# Designing a minibinder for an FHA domain-containing protein

The target is an FHA domain-containing protein, and the site is a patch of its loops and neighbouring strands. The binder is a helical minibinder of 94 residues.

Target sequence: MASLSQLVDNVVVNTFELQQPVIRIGRRPDNNICIDEISVSGQHAVIEVVPNAYLEGTVDFYIVDSNSTNGTFVNDLRVEGRQRLNSNDMIRIGWNEFRFIDEEENALEKTAYILD

Starting binder sequence: SNLTASERRAMQIGLPALQKVFDELGLSTDDIDVNLDEFISFVRSLADKEYGGLSAFLSSIAGLSEAEAQARFEELFRNNADAVREFYDAVAAQ

Computed backbone of the complex, before any changes:
């Protein structure tokens, strides 16, 4: 289970479940996640959901900027290619902020920490 | 842009204000997206004329509620409607 939670002044105002193999993000209504705000390009970014070759039944998430006008940022660094997302990453699309949560990654991290 | 985090948050309030003024002027935002560096430069140009600079303008709204800050941006844009229309034309041409 993974999600993007939109933040305004550090308050979650929307949550989007990431349930498709390719999640299109942009201002146009034909995106899977539609952000109706003028700093967002019509087709702004894509999140790709990729089965993990080593952890059967798990997936990895990657983000790619779709040549947006204002760029896509992960933890304040501009995305330049295909970038893997880690749970709790802060994503910025134009001036819109989102928290990425991967509940499966969080569970695996807790298990590894406990087994140390 | 070279805005501080505080200045960026203040400028973020300016985007919905600009969109509202575009709507009031009958300028559709359906097919445009605003380059944020150009937006910052545009607001700076207006603040230079009206308030003695961008830092002075942003300082004048820093203690205001979000609604009051948005109203200040709306006033800035409404007082400069010809410039707003020119900015829209430049954005739409991209």
């Amino acid at each position: 289970m993974a999600s993007l939670s939109q933040l305004v002044d550090n308050v979650v105002v929307n949550t989007f479940e990431l349930q498709q193999p390719v999640i299109r993000i942009g201002r146009r209504p034909d995106n899977n996640i539609c952000i109706d705000e003028i700093s967002v390009s019509g087709q702004h970014a894509v999140i790709e959901v990729v089965p993990n070759a080593y952890l059967e039944g798990t997936v990895d998430f990657y983000i790619v900027d779709s040549n947006s006008t204002n760029g896509t940022f992960v933890n304040d660094l501009r995305v330049e290619g295909r970038q893997r997302l880690n749970s709790n990453d802060m994503i910025r699309i134009g001036w819109n902020e989102f928290r990425f949560i991967d509940e499966e990654e969080n569970a695996l991290e807790k298990t590894a920490y406990i087994l140390d | 842009s070279n805005l501080t985090a505080s200045e960026r948050r203040a400028m973020q309030i300016g985007l919905p204000a600009l969109q509202k003024v575009f709507d009031e002027l009958g300028l559709s935002t359906d097919d445009i997206d605003v380059n944020l560096d150009e937006f910052i430069s545009f607001v700076r140009s207006l603040a230079d004329k009206e308030y003695g600079g961008l830092s002075a303008f942003l300082s004048s709204i820093a203690g205001l509620s979000e609604a009051e800050a948005q109203a200040r941006f709306e006033e800035l844009f409404r007082n400069n409607a010809d410039a707003v229309r020119e900015f829209y034309d430049a954005v739409a041409a991209q």

All structures and outcomes here are computed predictions; nothing has been measured.

At the start, binder Arg8, Met11, Gln12 and Leu15 in helix 1 and Leu36, Phe39 and Ile40 in helix 2 gather around target Trp95. The loop between these helices runs past target Arg27, Ile38, Ser41, Thr69 and Asn70. Each design is compared with the parent sequence, meaning the best one so far.

## D30E

Is D30E expected to enhance or reduce affinity?

Prediction: Neither, so the parent sequence stays.

Binder loop residue Asp30 only grazes target Arg27, as does the longer glutamate. A salt bridge appears between binder Arg9 and target Asp9, without evident benefit.

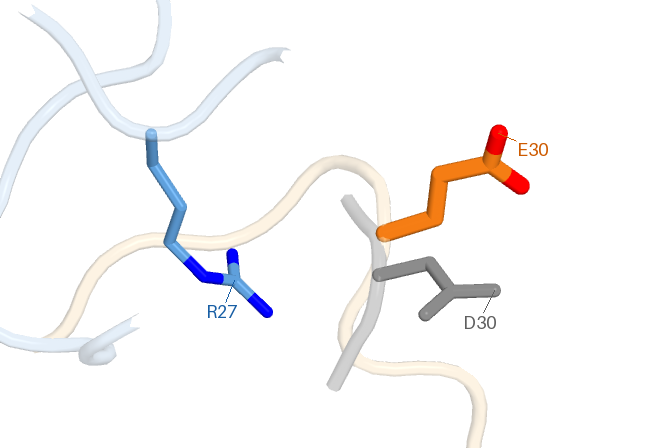
D30E near target Arg27, with the old side chain in gray, the new in orange and target residues in blue. Only one of the repeated predictions is pictured each time, with dashes for its possible hydrogen bonds; some don't hold up in repeat predictions, and the text doesn't count them.

## D30N

What does D30N do to the strength of the complex?

Prediction: Nothing notable, and it is not kept.

Asparagine removes the charge and remains at the fringe of target Arg27, while binder Thr29 loses a side-chain hydrogen bond to that arginine. Neither the charge nor that bond seems to contribute much.

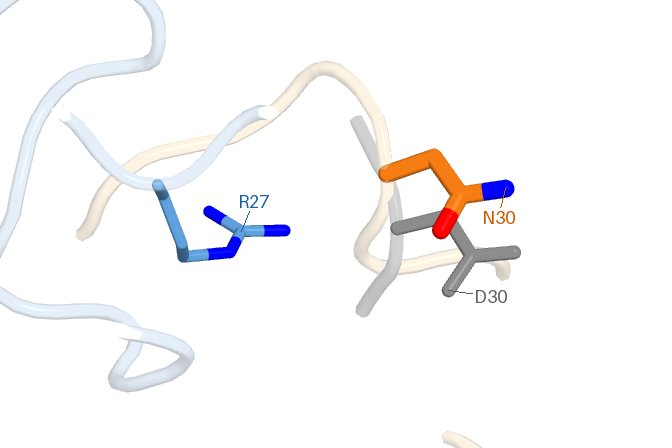
D30N near target Arg27.

## D30E and L36W

If we introduce D30E and L36W, should we expect the binder to improve?

Prediction: No, expect a decline. The parent sequence stays.

Binder Glu30 again only brushes target Arg27. In helix 2, binder Leu36 nestles against target Ser39, Asn70, Gly94 and Trp95. Tryptophan keeps the backbone hydrogen bond to Asn70 but packs only against Trp95, which loses contact with binder Met11, Phe39 and Ile40. Since D30E alone is neutral, the bulky ring is the likely cause.

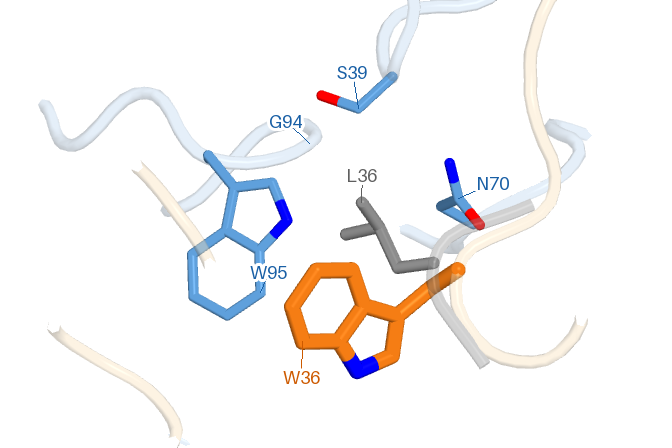
L36W with target Ser39, Asn70, Gly94 and Trp95.

## Q19F

Could Q19F weaken the interaction with the target?

Prediction: Yes, it likely weakens it greatly, and it is dropped.

Glutamine and phenylalanine at this helix 1 position both lie against target Ile38, but the surroundings shift. Binder Thr29 loses its hydrogen bonds to target Arg27 and its contact with Ile38. Binder Pro16 now meets Ile38, and binder Asp33 forms a salt bridge with Arg27 and leans on target Thr69. The rigid ring may force a poorer arrangement of the binder loop.

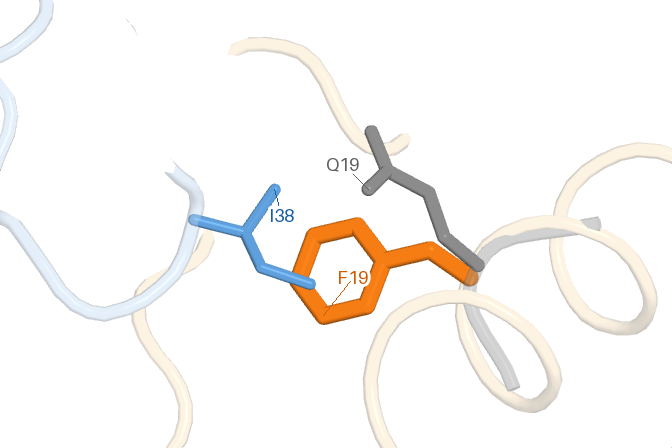
Q19F beside target Ile38, with the old binder overlaid on the new pose.

## L27K and S41D

I only have budget for variants that improve binding. Does L27K with S41D qualify?

Prediction: It doesn't; modelled binding is flat, and the parent sequence stays.

Binder positions 27, in the loop, and 41, in helix 2, make no lasting contact with the target before or after, which may be why the new charges are tolerated.

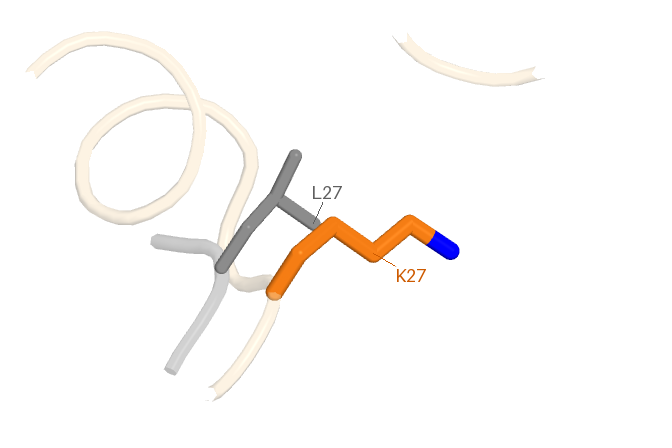
L27K, with no target residue near enough to draw.

## I40F

Is I40F expected to be affinity-enhancing or affinity-reducing?

Prediction: Expected to be reducing, so it is set aside.

Binder Ile40 in helix 2 rests against target Trp95, whereas phenylalanine finds no stable partner. Binder Leu15 and Phe39 also lose Trp95, with Leu15 gaining target Ser39, and the hydrogen bonds around target Arg27 rearrange. Both side chains are hydrophobic, so shape probably makes the difference.

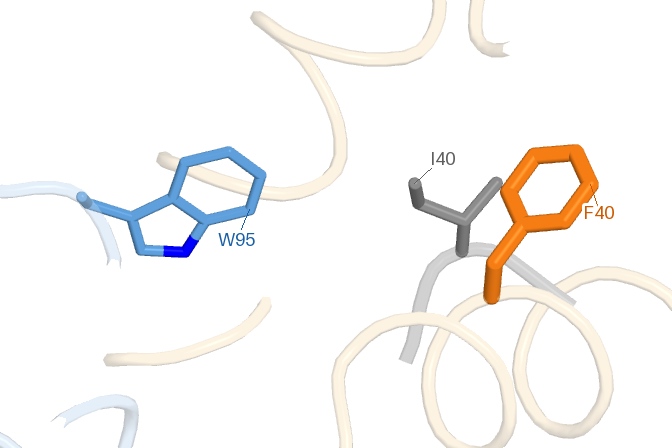
I40F with target Trp95.

## Q12F and D33M

What do Q12F and D33M do to the strength of the complex?

Prediction: They should weaken it, and neither is kept.

In helix 1, binder Phe12 retains glutamine's contact with target Trp95 and adds target Arg92. In the loop, binder Asp33 hydrogen-bonds to target Ser41 and Thr69; methionine trades these bonds for packing against target Ser39, Val40 and Thr69. Among other shifts, binder Phe39 loses Trp95. The extra nonpolar contact apparently fails to compensate, though neither replacement can be blamed alone.

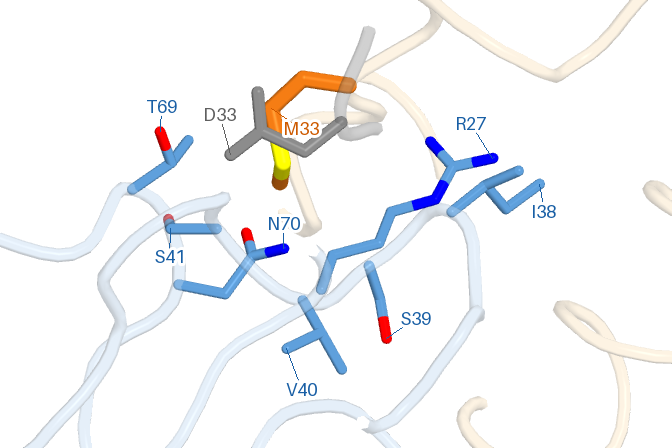
D33M with target Arg27, Ile38 through Ser41, Thr69 and Asn70.

## D33N

If we introduce D33N, should the binder improve?

Prediction: No, expect a decline. The parent sequence stands.

Asparagine keeps the hydrogen bond to target Ser41 but merely rests against target Thr69. The salt bridge from binder Arg9 to target Asp9 reappears without rescuing the design. Of these similarly shaped side chains, the charged one may be the better partner for the target's hydroxyl groups.

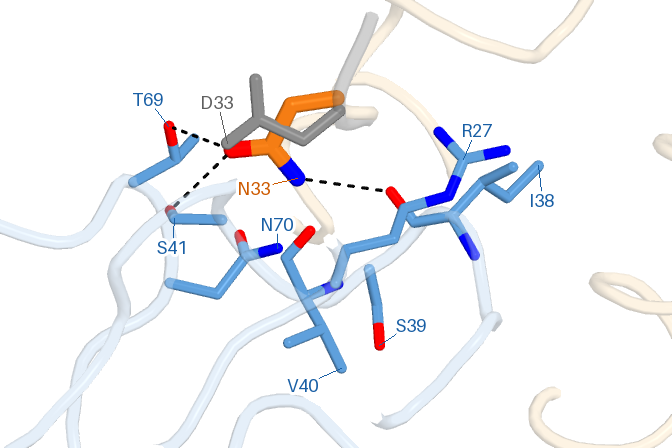
D33N with target residues including Ser41, Thr69 and Asn70.

## P16N and D23E

Could P16N and D23E weaken the interaction?

Prediction: Unlikely; they should strengthen it. Both enter the parent sequence.

Neither original helix 1 residue holds the target. Binder Asn16 now skims target Glu37, while Glu23 stays clear. Binder Gln12 gains a hydrogen bond to the backbone of target Trp95, binder Leu15 exchanges Trp95 for target Ser39, and binder Arg9 pairs with target Asp9. Proline interrupts helical hydrogen bonding, so its removal may let the helix settle better, but the pair is not tested separately.

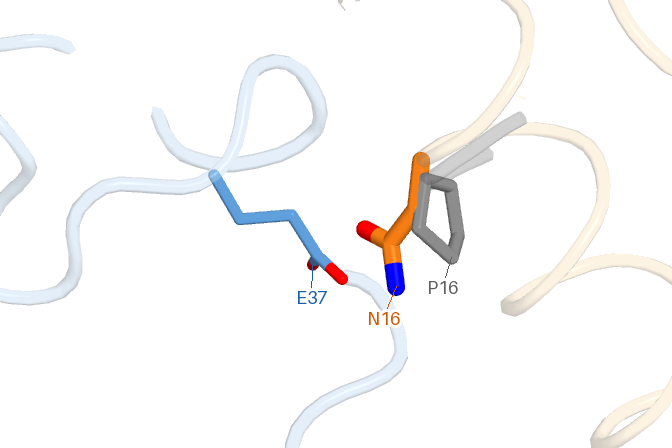
P16N near target Glu37.

## L36W

My budget covers only improved binders. Does L36W alone qualify?

Prediction: It doesn't; expected binding goes down, and leucine stays.

Tryptophan again gives up packing against target Ser39, Asn70 and Gly94, and binder Met11, Phe39 and Ile40 again lose target Trp95. Seeing this without D30E supports the inference that the large ring crowds out its neighbours.

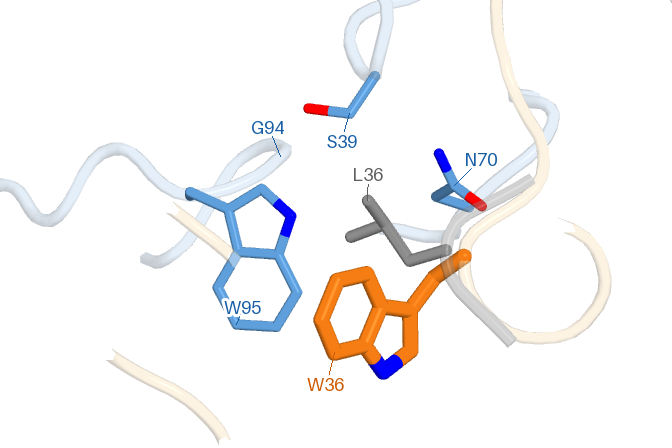
L36W with target Ser39, Asn70, Gly94 and Trp95.

## F39W and I40Y

Are F39W and I40Y expected to raise or lower affinity?

Prediction: Expected to lower it, so both are discarded.

Binder Phe39 and Ile40 in helix 2 both touch target Trp95, and neither larger replacement keeps a consistent target contact. This echoes I40F and suggests that rings fit poorly at position 40, leaving the share due to F39W unknown.

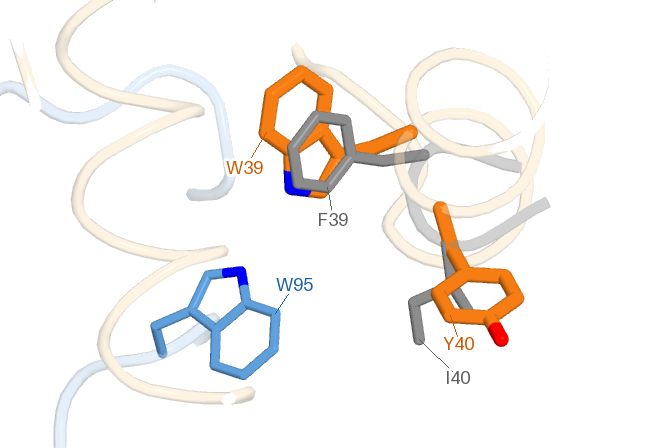
F39W and I40Y with target Trp95.

## L27K and E50D

What do L27K and E50D do to the strength of the complex?

Prediction: They should strengthen it, and both join the parent sequence.

Neither binder position, 27 in the loop or 50 in helix 2, engages the target before or after. Binder Asp30 even loses a backbone hydrogen bond to target Arg27, so the contacts do not explain the gain. L27K also appears in the neutral pair with S41D, but that does not isolate E50D as the cause.

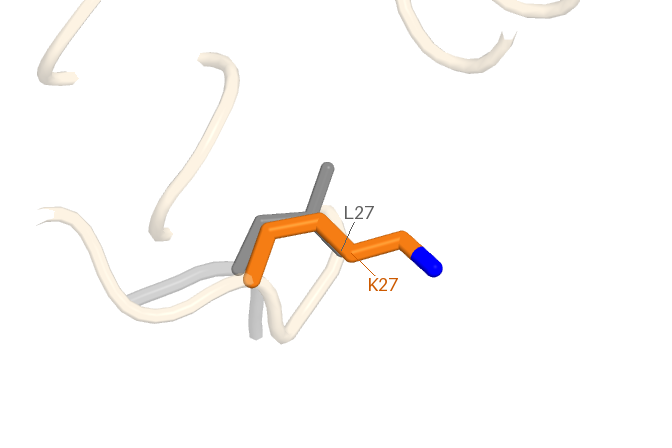
L27K, with no target residue near enough to draw.

## L3V and D33I

If we introduce L3V and D33I, should we expect improvement?

Prediction: No, expect no meaningful change. Neither is carried forward.

Near the binder's N-terminus, valine loses leucine's faint contact with target Trp95. Binder Ile33 still packs against target Ser41 and Thr69, without aspartate's hydrogen bonds. Target Glu37 loses a hydrogen bond from binder Gln12 and packing from binder Leu15.

Aspartate therefore seems replaceable at position 33. A branched side chain may fit well enough to offset the lost bonds, although L3V and the changed parent sequence complicate comparison with D33N and D33M.

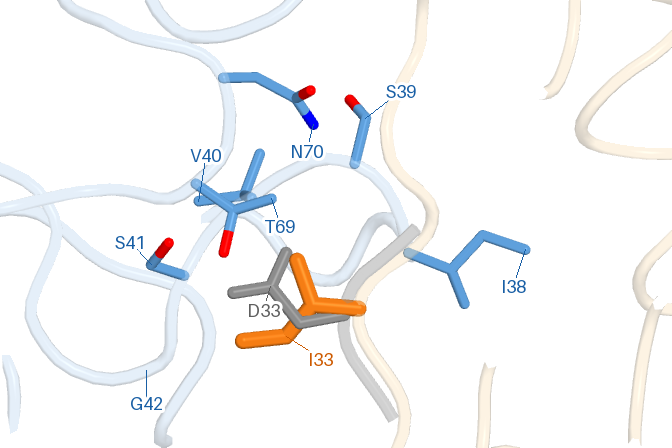
D33I with target Ile38 through Gly42, Thr69 and Asn70.

## F39Y

Could F39Y weaken the interaction with the target?

Prediction: Unlikely; it should strengthen it. This design becomes the parent sequence.

Tyrosine preserves phenylalanine's contact from helix 2 to target Trp95, and binder Leu3 now settles against Trp95 too. The added hydroxyl shows no hydrogen bond to the target. The benefit may come from snugger packing with a ring of the same size, unlike the larger tryptophan tried earlier.

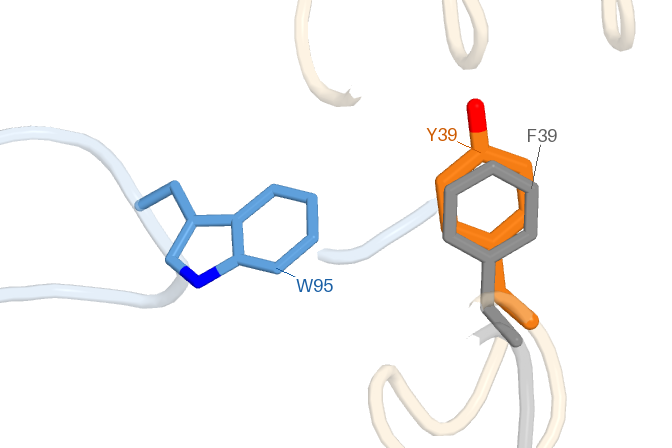
F39Y with target Trp95.

## L15D and L36H

I can only afford variants that improve binding. Does L15D with L36H qualify?

Prediction: It doesn't; expected binding falls sharply. The parent sequence stays.

Binder Leu15 in helix 1 lies against target Glu37, Ile38 and Trp95, while binder Leu36 in helix 2 meets target Ser39, Asn70, Gly94 and Trp95. The new design cannot be placed reliably on the target, so its contacts are unknown. Burying polar groups, including a negative charge beside Glu37, is plausibly costly, but either replacement could be responsible.

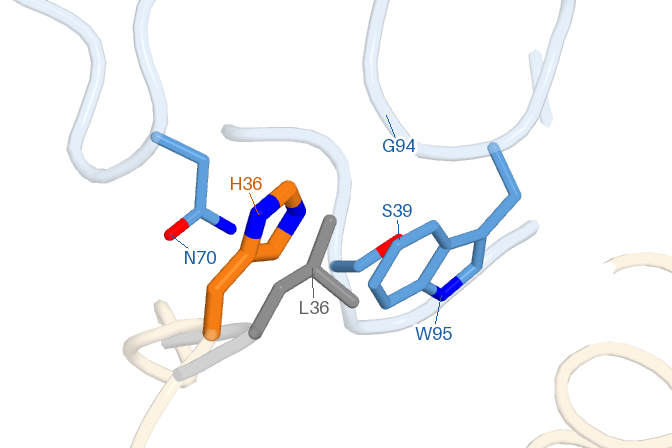
L36H with target Ser39, Asn70, Gly94 and Trp95.

## L15A

Is L15A expected to enhance or reduce affinity?

Prediction: Expected to reduce it greatly, and it is not kept.

Alanine still touches target Trp95 but no longer reaches target Glu37 or Ile38. Binder Gln12 loses hydrogen bonds to target Glu37 and Asn96, and binder Leu3 leaves Trp95. Alanine suits helices and adds no charge, so the loss probably reflects missing hydrophobic bulk that also steadies nearby contacts.

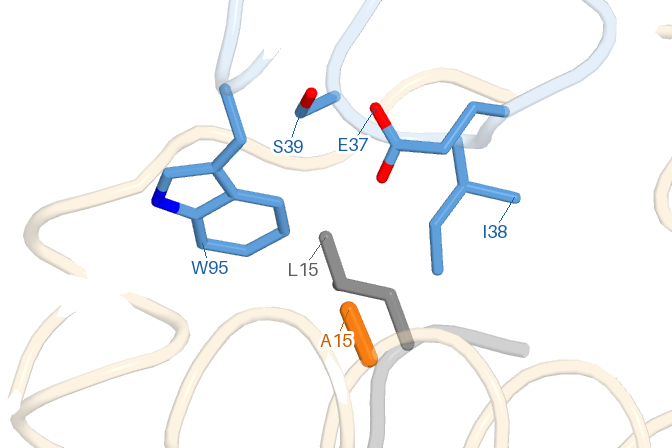
L15A with target Glu37, Ile38, Ser39 and Trp95.

## The resulting design

The best design carries P16N, D23E, L27K, F39Y and E50D. It is predicted to be far better than the start, with a confidently modelled interface.

Final binder sequence: SNLTASERRAMQIGLNALQKVFEELGKSTDDIDVNLDEYISFVRSLADKDYGGLSAFLSSIAGLSEAEAQARFEELFRNNADAVREFYDAVAAQ

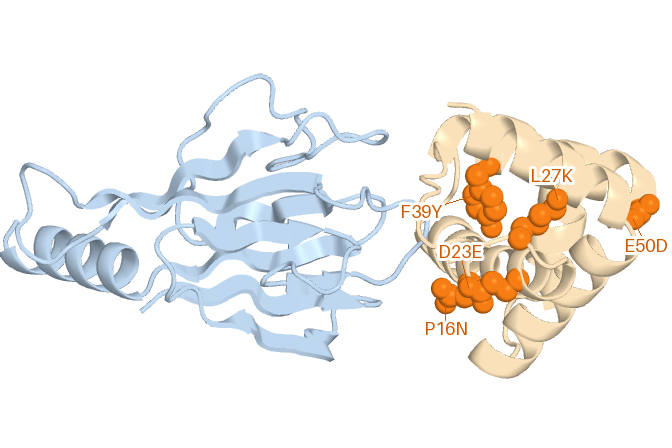
The whole final complex, with the target in pale blue, the binder in pale orange and side chains that differ from the start as orange spheres.

## What this target wants from a binder

The predictions favor a closely fitted, largely hydrophobic surface around target Trp95 and Ile38. On the binder, that means leucine at 15 and 36, isoleucine at 40 and tyrosine at 39, supported by Leu3, Arg8 and Met11. Binder Gln12 adds hydrogen bonds to target Glu37, Asn96 and the Trp95 backbone, and binder Gln19 sits against Ile38.

The binder loop contributes backbone hydrogen bonds, from Thr29 and Ile32 to target Arg27 and from Val34 to target Ile38 and Asn70. Binder Asp33 suits target Ser41 and Thr69, though isoleucine may be tolerated. Outside the main contacts, P16N with D23E and L27K with E50D are favored as pairs, for uncertain reasons.

The predictions argue against shrinking binder Leu15, putting polar residues at both 15 and 36, using asparagine at 33, or placing bulky aromatic rings at 19, 36 or 40.